# Mutations in a minibinder against an archaeal thioredoxin domain-containing protein

The target is a thioredoxin domain-containing protein from Archaea: MEEARDPDAFRRIVLESPEPAVVMFWATWCPFCRRFKSEFERLRDELRARFVSVFLDDESNPLWEDYAVDVVPTIALFRDGEIIERENGVLGYGIDRAMARAFADRAVRRLSGGIGSQPR

The starting binder has 73 residues: GLSRKEAMAAGFAALSPEEFIEDAEYVLEEGILTEDEVRELAEEHARRNPGDYESPEEFLEDVEEMIEEVRSQ

Predicted complex (target, then binder):
């Protein structure tokens, strides 16, 4: 699991990545983030992507605003420097297994392309 | 936009009083938040959740007892 602890690391690892990256925006103080971490790690088996945890703990981190992160955890699929799929955490709830699976299903479809392919 | 302080306050305020104390204990023990930050979050929890309390003073006392317990370790 790759980690991005500041905006420069996020740019190098995620934005400049030649491969798609699945990102978890989170903070160490976050009550619901700790519960979700193991489920985020399980998604690695389902997706052809880099998996990156992005730490928002530093108050000066502009990524809170740059990506309109209002609730942590939030997960997103990045491709070519842009978000192409996203699942926001729900305040008081976080991201549960069903939400994570729905995100993964959308991500698989995006990464497989759109040409009459036979999705599963 | 959203700030770290507002996201933190909202996240902790979404917890029940009992869940608050458990998660606050964790972040205090791990050195993630300070005692003053925990106190501020507890006061904000009480302000945002008046229906959770017959006595917000008792909640804040319970939080202080937890803080003292962690400090004595």
């Amino acid at each position: 699991m790759e980690e991005a602890r500041d905006p420069d690391a996020f740019r190098r690892i995620v934005l400049e990545s030649p491969e798609p990256a699945v990102v978890m925006f989170w903070a160490t103080w976050c009550p619901f983030c700790r519960r979700f971490k193991s489920e985020f790690e399980r998604l690695r088996d389902e997706l052809r992507a880099r998996f990156v945890s992005v730490f928002l703990d530093d108050e000066s981190n502009p990524l809170w605003e740059d990506y309109a992160v209002d609730v942590v955890p939030t997960i997103a699929l990045f491709r070519d420097g842009e978000i192409i799929e996203r699942e926001n955490g729900v305040l008081g709830y976080g991201i549960d297994r069903a939400m994570a699976r729905a995100f993964a299903d959308r991500a698989v479809r995006r990464l497989s392309g759109g040409i009459g392919s036979q999705p599963r | 936009g959203l700030s770290r302080k507002e996201a933190m306050a909202a996240g902790f305020a979404a917890l029940s009083p009992e869940e608050f104390i458990e998660d606050a204990e964790y972040v205090l023990e791990e050195g993630i938040l300070t005692e003053d930050e925990v106190r501020e979050l507890a006061e904000e929890h009480a302000r945002r959740n008046p229906g959770d309390y017959e006595s917000p003073e008792e909640f804040l006392e319970d939080v202080e007892e937890m803080i003292e317990e962690v400090r004595s370790q």

The site combines the target's T28–R35 stretch with D57, E59, W64 and the loop segments D70–V72 and V90–Y93. The binder's first helix lies across target W29, P31, W64 and L91, its second helix passes target P31 and R34, and the following loop meets target T28 and W29.

All structures and binding effects here are computed, not measured. Each round mutates the working design, meaning the best binder so far.

Round 1. L15→W changes a binder loop residue resting on target P31 and F32. Owing to this mutation, the complex is predicted to weaken greatly. The variant cannot be placed reliably on the target, so its contacts are unknown, but an indole may be too bulky for the space leucine fills.

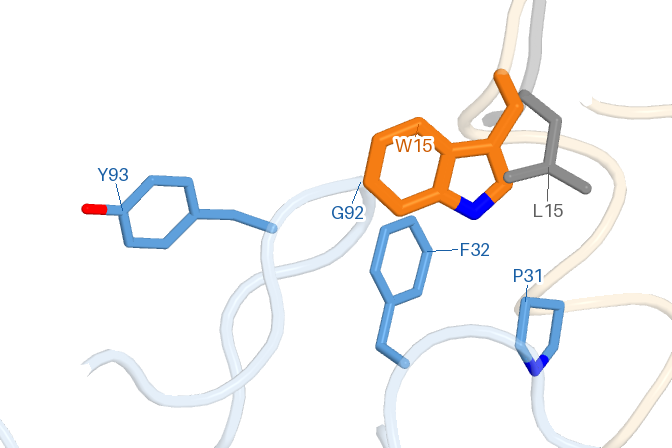
L15→W, overlaid on the earlier pose, with the old side chain gray, the new one orange and target P31, F32, G92 and Y93 blue. Only one of the repeated predictions is pictured each time, with dashes for its possible hydrogen bonds; the text counts only contacts that most of the models share.

Round 2. I32→L alters a binder loop residue lying against target T28 and W29. Bearing this substitution, the binder is expected to bind with about unchanged strength, and isoleucine stays. Leucine keeps target T28 but loses W29, at no evident cost in this background.

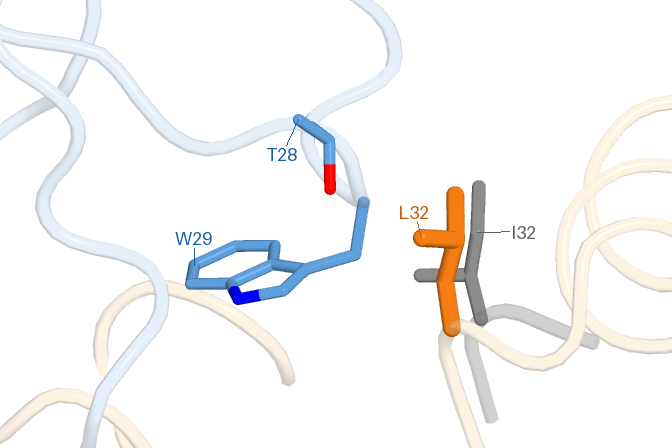
I32→L beside target T28 and W29.

Round 3. L2→M sits near the binder's N terminus, where leucine has no persistent target contact. In the prediction, it neither helps nor hurts binding. Methionine only grazes target D70, probably too lightly to matter.

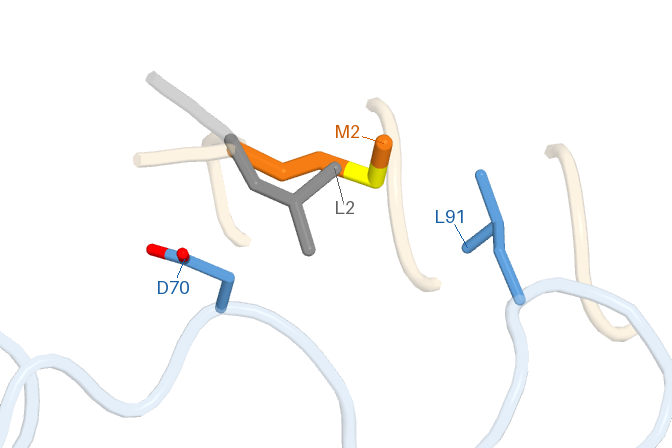
L2→M near target D70 and L91, with the old binder overlaid on the new pose.

Round 4. I32→T puts a smaller, polar residue where isoleucine meets target T28 and W29. With threonine, predicted binding comes out weaker than for the working design. No dependable bound arrangement emerges. Threonine keeps the β-branch, so the missing hydrocarbon surface is a plausible cause.

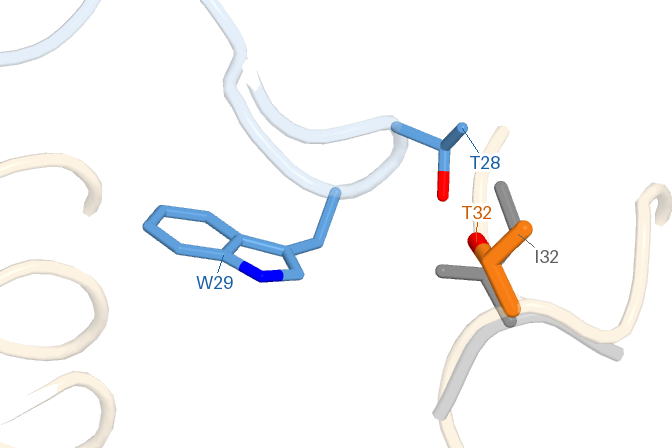
I32→T with target T28 and W29.

Round 5. D23→Y replaces a second-helix aspartate that touches target P31 and forms a salt bridge with R34. Owing to the mutation, the modelled complex weakens. Tyrosine hydrogen-bonds to the target's T28 backbone and lies against W29, C30, P31 and R34. That broader contact apparently fails to repay the lost polar pairing with the arginine.

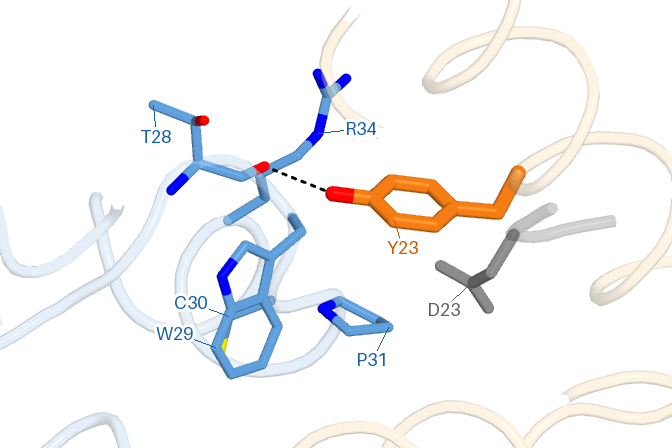
D23→Y among target T28, W29, C30, P31 and R34.

Round 6. D23→E lengthens the same acid beside target P31 and R34. Bearing glutamate, the binder has about the same predicted affinity, so aspartate stays. Both the packing and the salt bridge survive, suggesting that the flexible arginine accommodates either length.

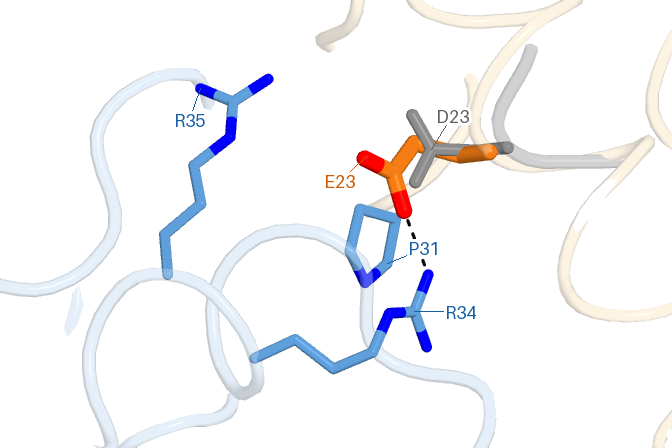
D23→E beside target P31, R34 and R35.

Round 7. F12→N removes a first-helix ring that sits against target P31. Evaluated computationally, the change hurts binding severely. The variant has no trustworthy placement, but a small amide is probably a poor substitute for an aromatic face against proline.

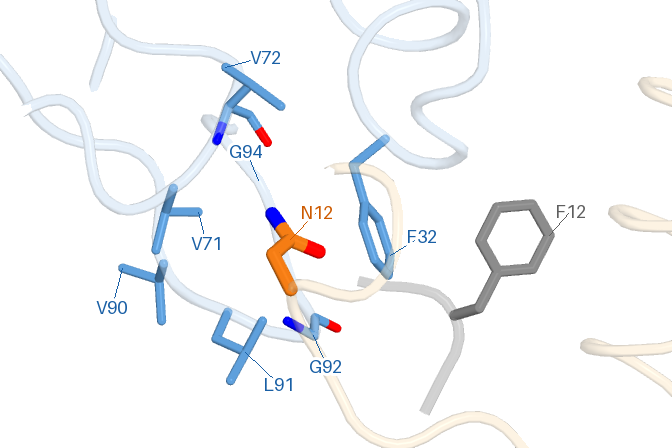
F12→N, overlaid on the earlier pose, with target F32, V71, V72, V90, L91 and G92.

Round 8. A14→D adds charge to the first helix, where alanine just brushes target G92. With aspartate, computed binding comes out far weaker than for the working design. The bound geometry is uncertain. A carboxylate this near the target loop might crowd it or shed water without finding a partner.

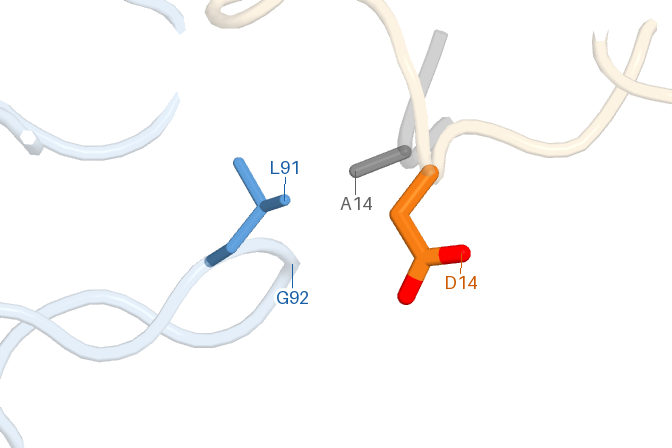
A14→D, overlaid on the earlier pose, near target L91 and G92.

Round 9. G11→Q gives a side chain to a first-helix position that skims target F32 and L91. Owing to this mutation, the predicted complex strengthens, and Q11 enters the working design. Glutamine contacts target W29, V71, V72 and L91 and hydrogen-bonds to the V72 backbone, while the backbone of binder L2 gains a hydrogen bond to target D70. The side chain likely fills an empty space, and replacing glycine may also steady the helix.

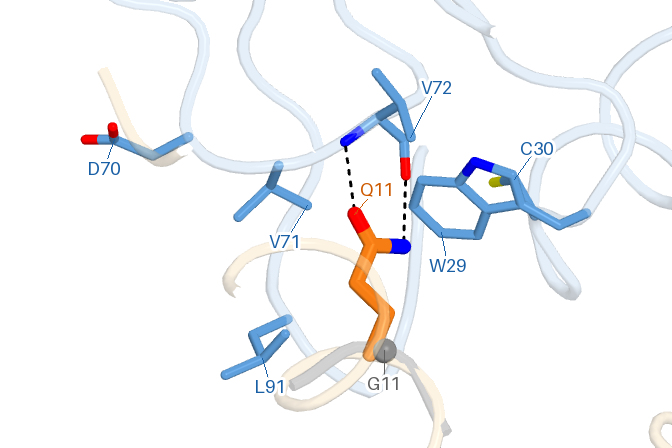
G11→Q among target W29, C30, D70, V71, V72 and L91.

Round 10. L2→F changes the leucine that now touches target D70 and hydrogen-bonds to it through the binder backbone. Bearing phenylalanine, the binder is predicted to bind about as strongly, and leucine stays. The ring still meets target D70, but the hydrogen bond goes, as does a contact between binder F12 and target W29. Neither seems essential.

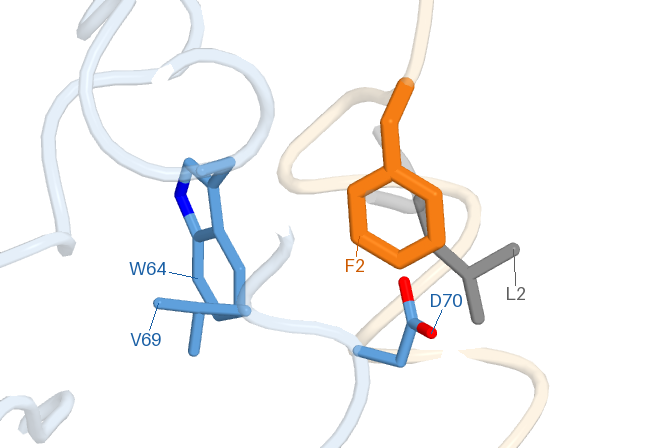
L2→F near target W64, V69 and D70.

Round 11. F12→W enlarges the ring now lying against target W29 and P31. In the model this helps binding, and W12 is carried forward with Q11. Tryptophan keeps target P31 and hydrogen-bonds to the W29 backbone, plausibly through the indole NH that phenylalanine lacks. Nearby shifts may contribute: binder Q11 and A14 settle against target F32, and A14 also against target G92. Meanwhile binder L2 lets go of target D70, and binder R4 loses its hydrogen bond to the target's D57 backbone.

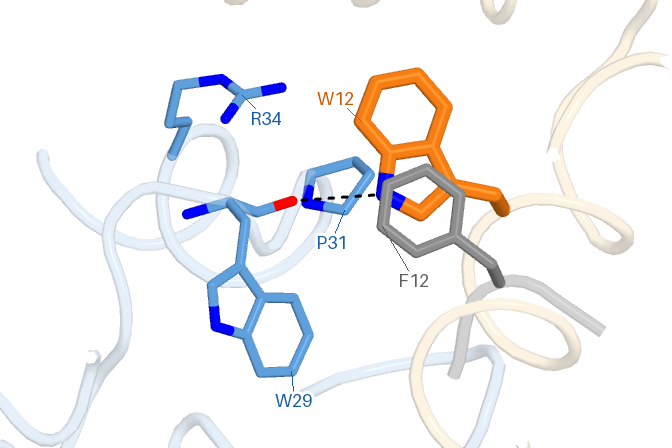
F12→W beside target W29, P31 and R34.

Round 12. I32→K introduces a charge where the binder loop covers target T28 and W29. With lysine, predicted binding comes out much weaker than for the working design. Only the contact with target T28 remains. Leucine also lost W29 without such a penalty, so the charge probably adds a cost, although the backgrounds differ.

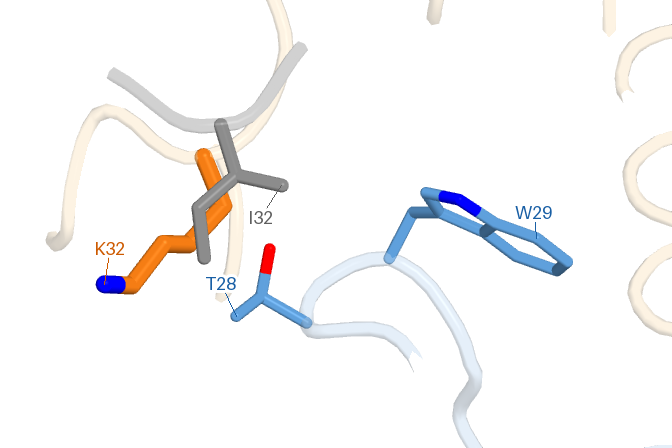
I32→K beside target T28 and W29.

Round 13. L15→D puts an acid in place of the leucine on target P31 and F32. Owing to this exchange, the modelled complex weakens sharply. Aspartate forms a salt bridge with target R35 but gives up leucine's packing, and binder Q11 loses target F32. Together with the tryptophan result, this suggests a need for a moderately sized hydrophobe.

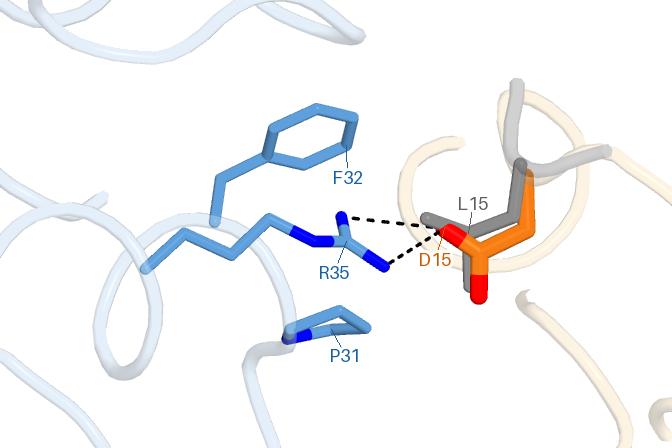
L15→D with target P31, F32 and R35.

Round 14. E19→Q neutralizes a second-helix residue in marginal contact with target R35. By calculation, it hurts binding greatly. Glutamine makes the same faint contact, so the contacts do not explain the drop. Lost longer-range attraction to the target's arginines is one possibility.

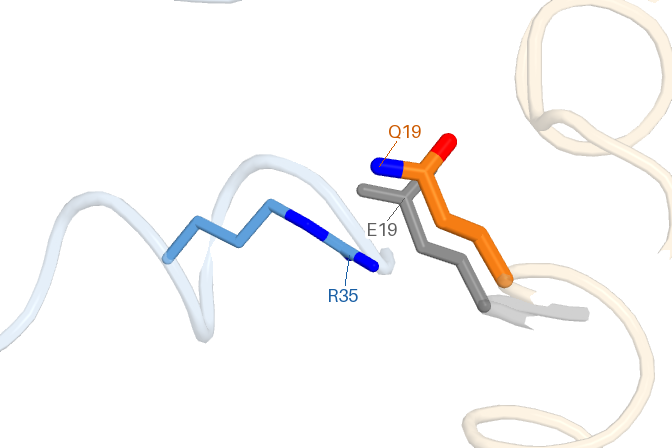
E19→Q near target R35.

Round 15. D23→M replaces the aspartate, now salt-bridged to target R34 and R35, with a nonpolar chain. With methionine, expected binding comes out far weaker than for the working design. It touches only target P31, while binder Q11 loses target F32 and binder A14 loses target G92. Depriving the arginines of a polar partner is the likely cost.

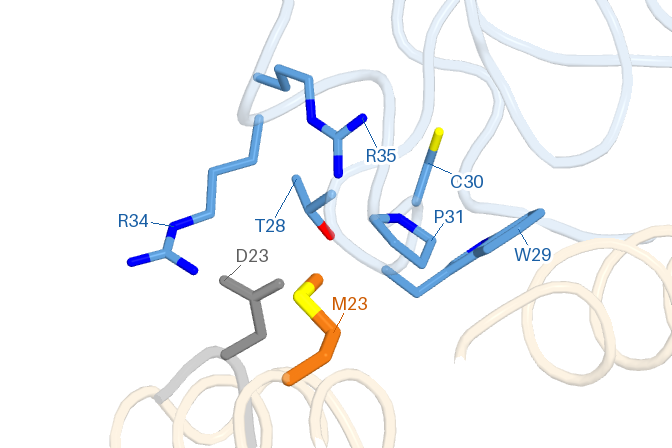
D23→M among target T28, W29, C30, P31, R34 and R35.

Round 16. A7→L enlarges a first-helix alanine that by now only grazes target L91. Owing to the mutation, the complex is predicted to strengthen, and L7 joins the working design. Leucine reaches target W29 and W64, presumably burying more of their aromatic surface. Binder L2 also picks up target L91, and binder Q11 adds a hydrogen bond to the target's G92 backbone.

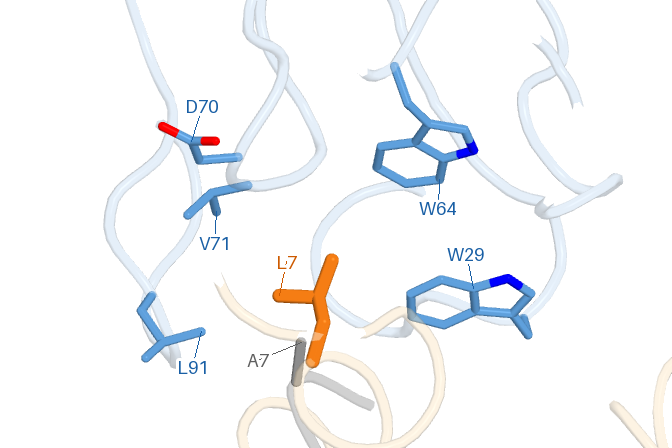
A7→L among target W29, W64, D70, V71 and L91.

Round 17. I32→L revisits the isoleucine on target T28 and W29, now with binder L7, Q11 and W12 present. Bearing this substitution, the binder is predicted to bind less strongly. Leucine again keeps target T28 and loses W29. The same loss was tolerated in round 2, so this contact may matter more in the remodelled interface.

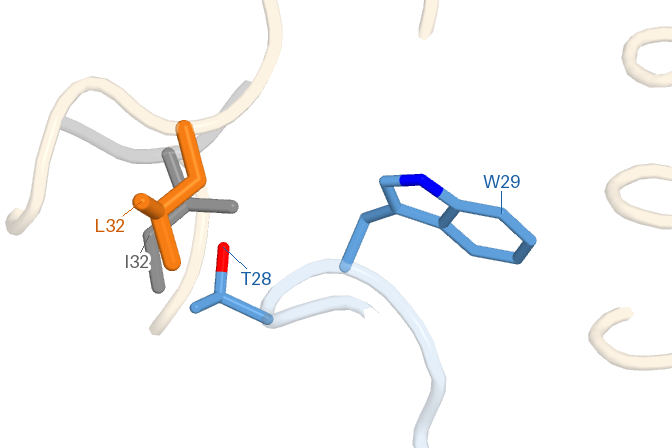
I32→L in the updated binder, beside target T28 and W29.

Round 18. Q11→H changes the residue that touches target F32 and L91 and hydrogen-bonds to the V72 and G92 backbone. As modelled, it neither helps nor hurts binding, and glutamine stays. Histidine reproduces these interactions, which suggests that reach and hydrogen bonding matter more than the amide itself.

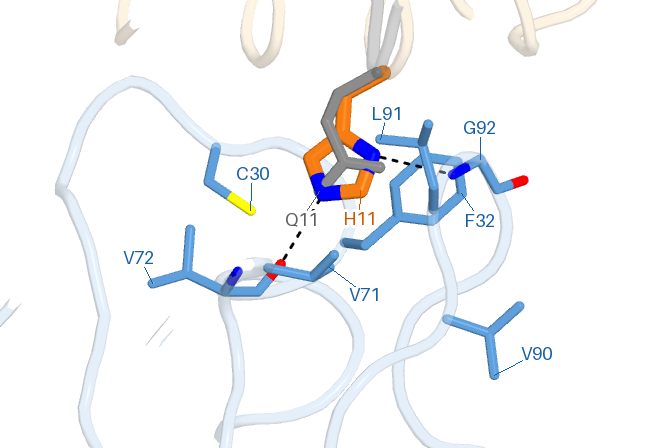
Q11→H among target F32, V71, V72, L91 and G92.

Round 19. D23→Q removes the charge from a residue touching target P31 and salt-bridged to R34 and R35. With glutamine, predicted binding comes out about equal to that of the working design, which keeps aspartate. Glutamine retains target P31 and hydrogen-bonds to R34, while binder E19 and E22 form salt bridges with target R35 and R34, respectively. That compensation may explain why it is tolerated where methionine and tyrosine are not.

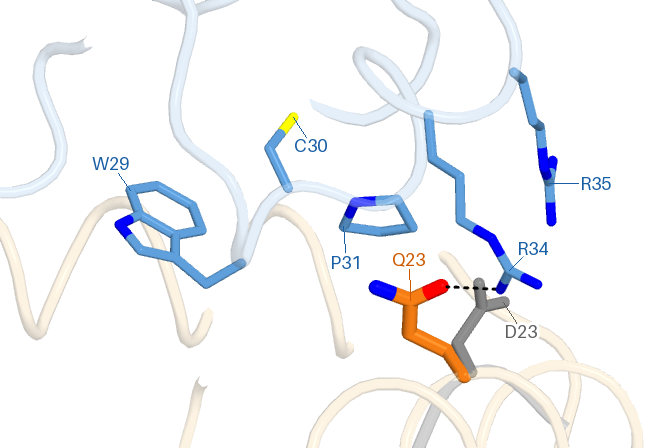
D23→Q beside target W29, C30, P31, R34 and R35.

The best design overall carries A7→L + G11→Q + F12→W. Its interface is confidently modelled, and it is predicted to bind far better than the starting binder.

Its sequence is: GLSRKELMAAQWAALSPEEFIEDAEYVLEEGILTEDEVRELAEEHARRNPGDYESPEEFLEDVEEMIEEVRSQ

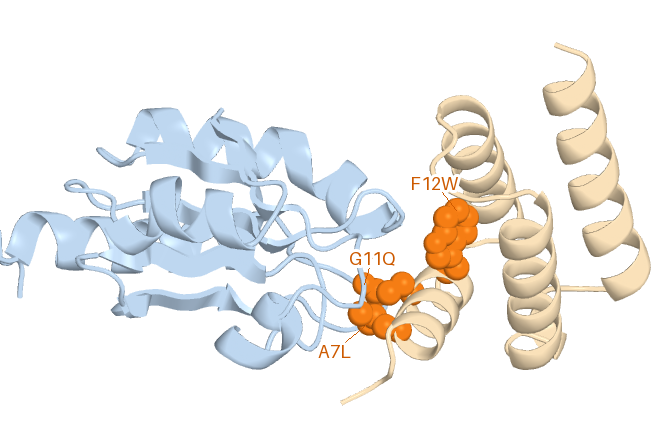
The whole final complex, with the target pale blue, the binder pale orange and the side chains from A7→L + G11→Q + F12→W as orange spheres.

The predictions favor a binder whose first helix fills the surface around target W29 and hydrogen-bonds to the nearby backbone. That means leucine at binder position 7 against target W29 and W64, glutamine or histidine at 11 reaching the target's V72 and G92 backbone, and tryptophan at 12 against target P31. In the binder's loops, they favor leucine at 15 over target P31 and F32, and isoleucine at 32 against target T28 and W29. Facing target R34 and R35, they favor glutamate at binder position 19 and an acid or glutamine at 23. Binder position 2 accepts leucine, methionine or phenylalanine about equally.

In the binder, the predictions argue against asparagine at 12, aspartate at 14 or 15, tryptophan at 15, glutamine at 19, and methionine or tyrosine at 23. At 32 they disfavor threonine and lysine, and even leucine once the first helix is filled out.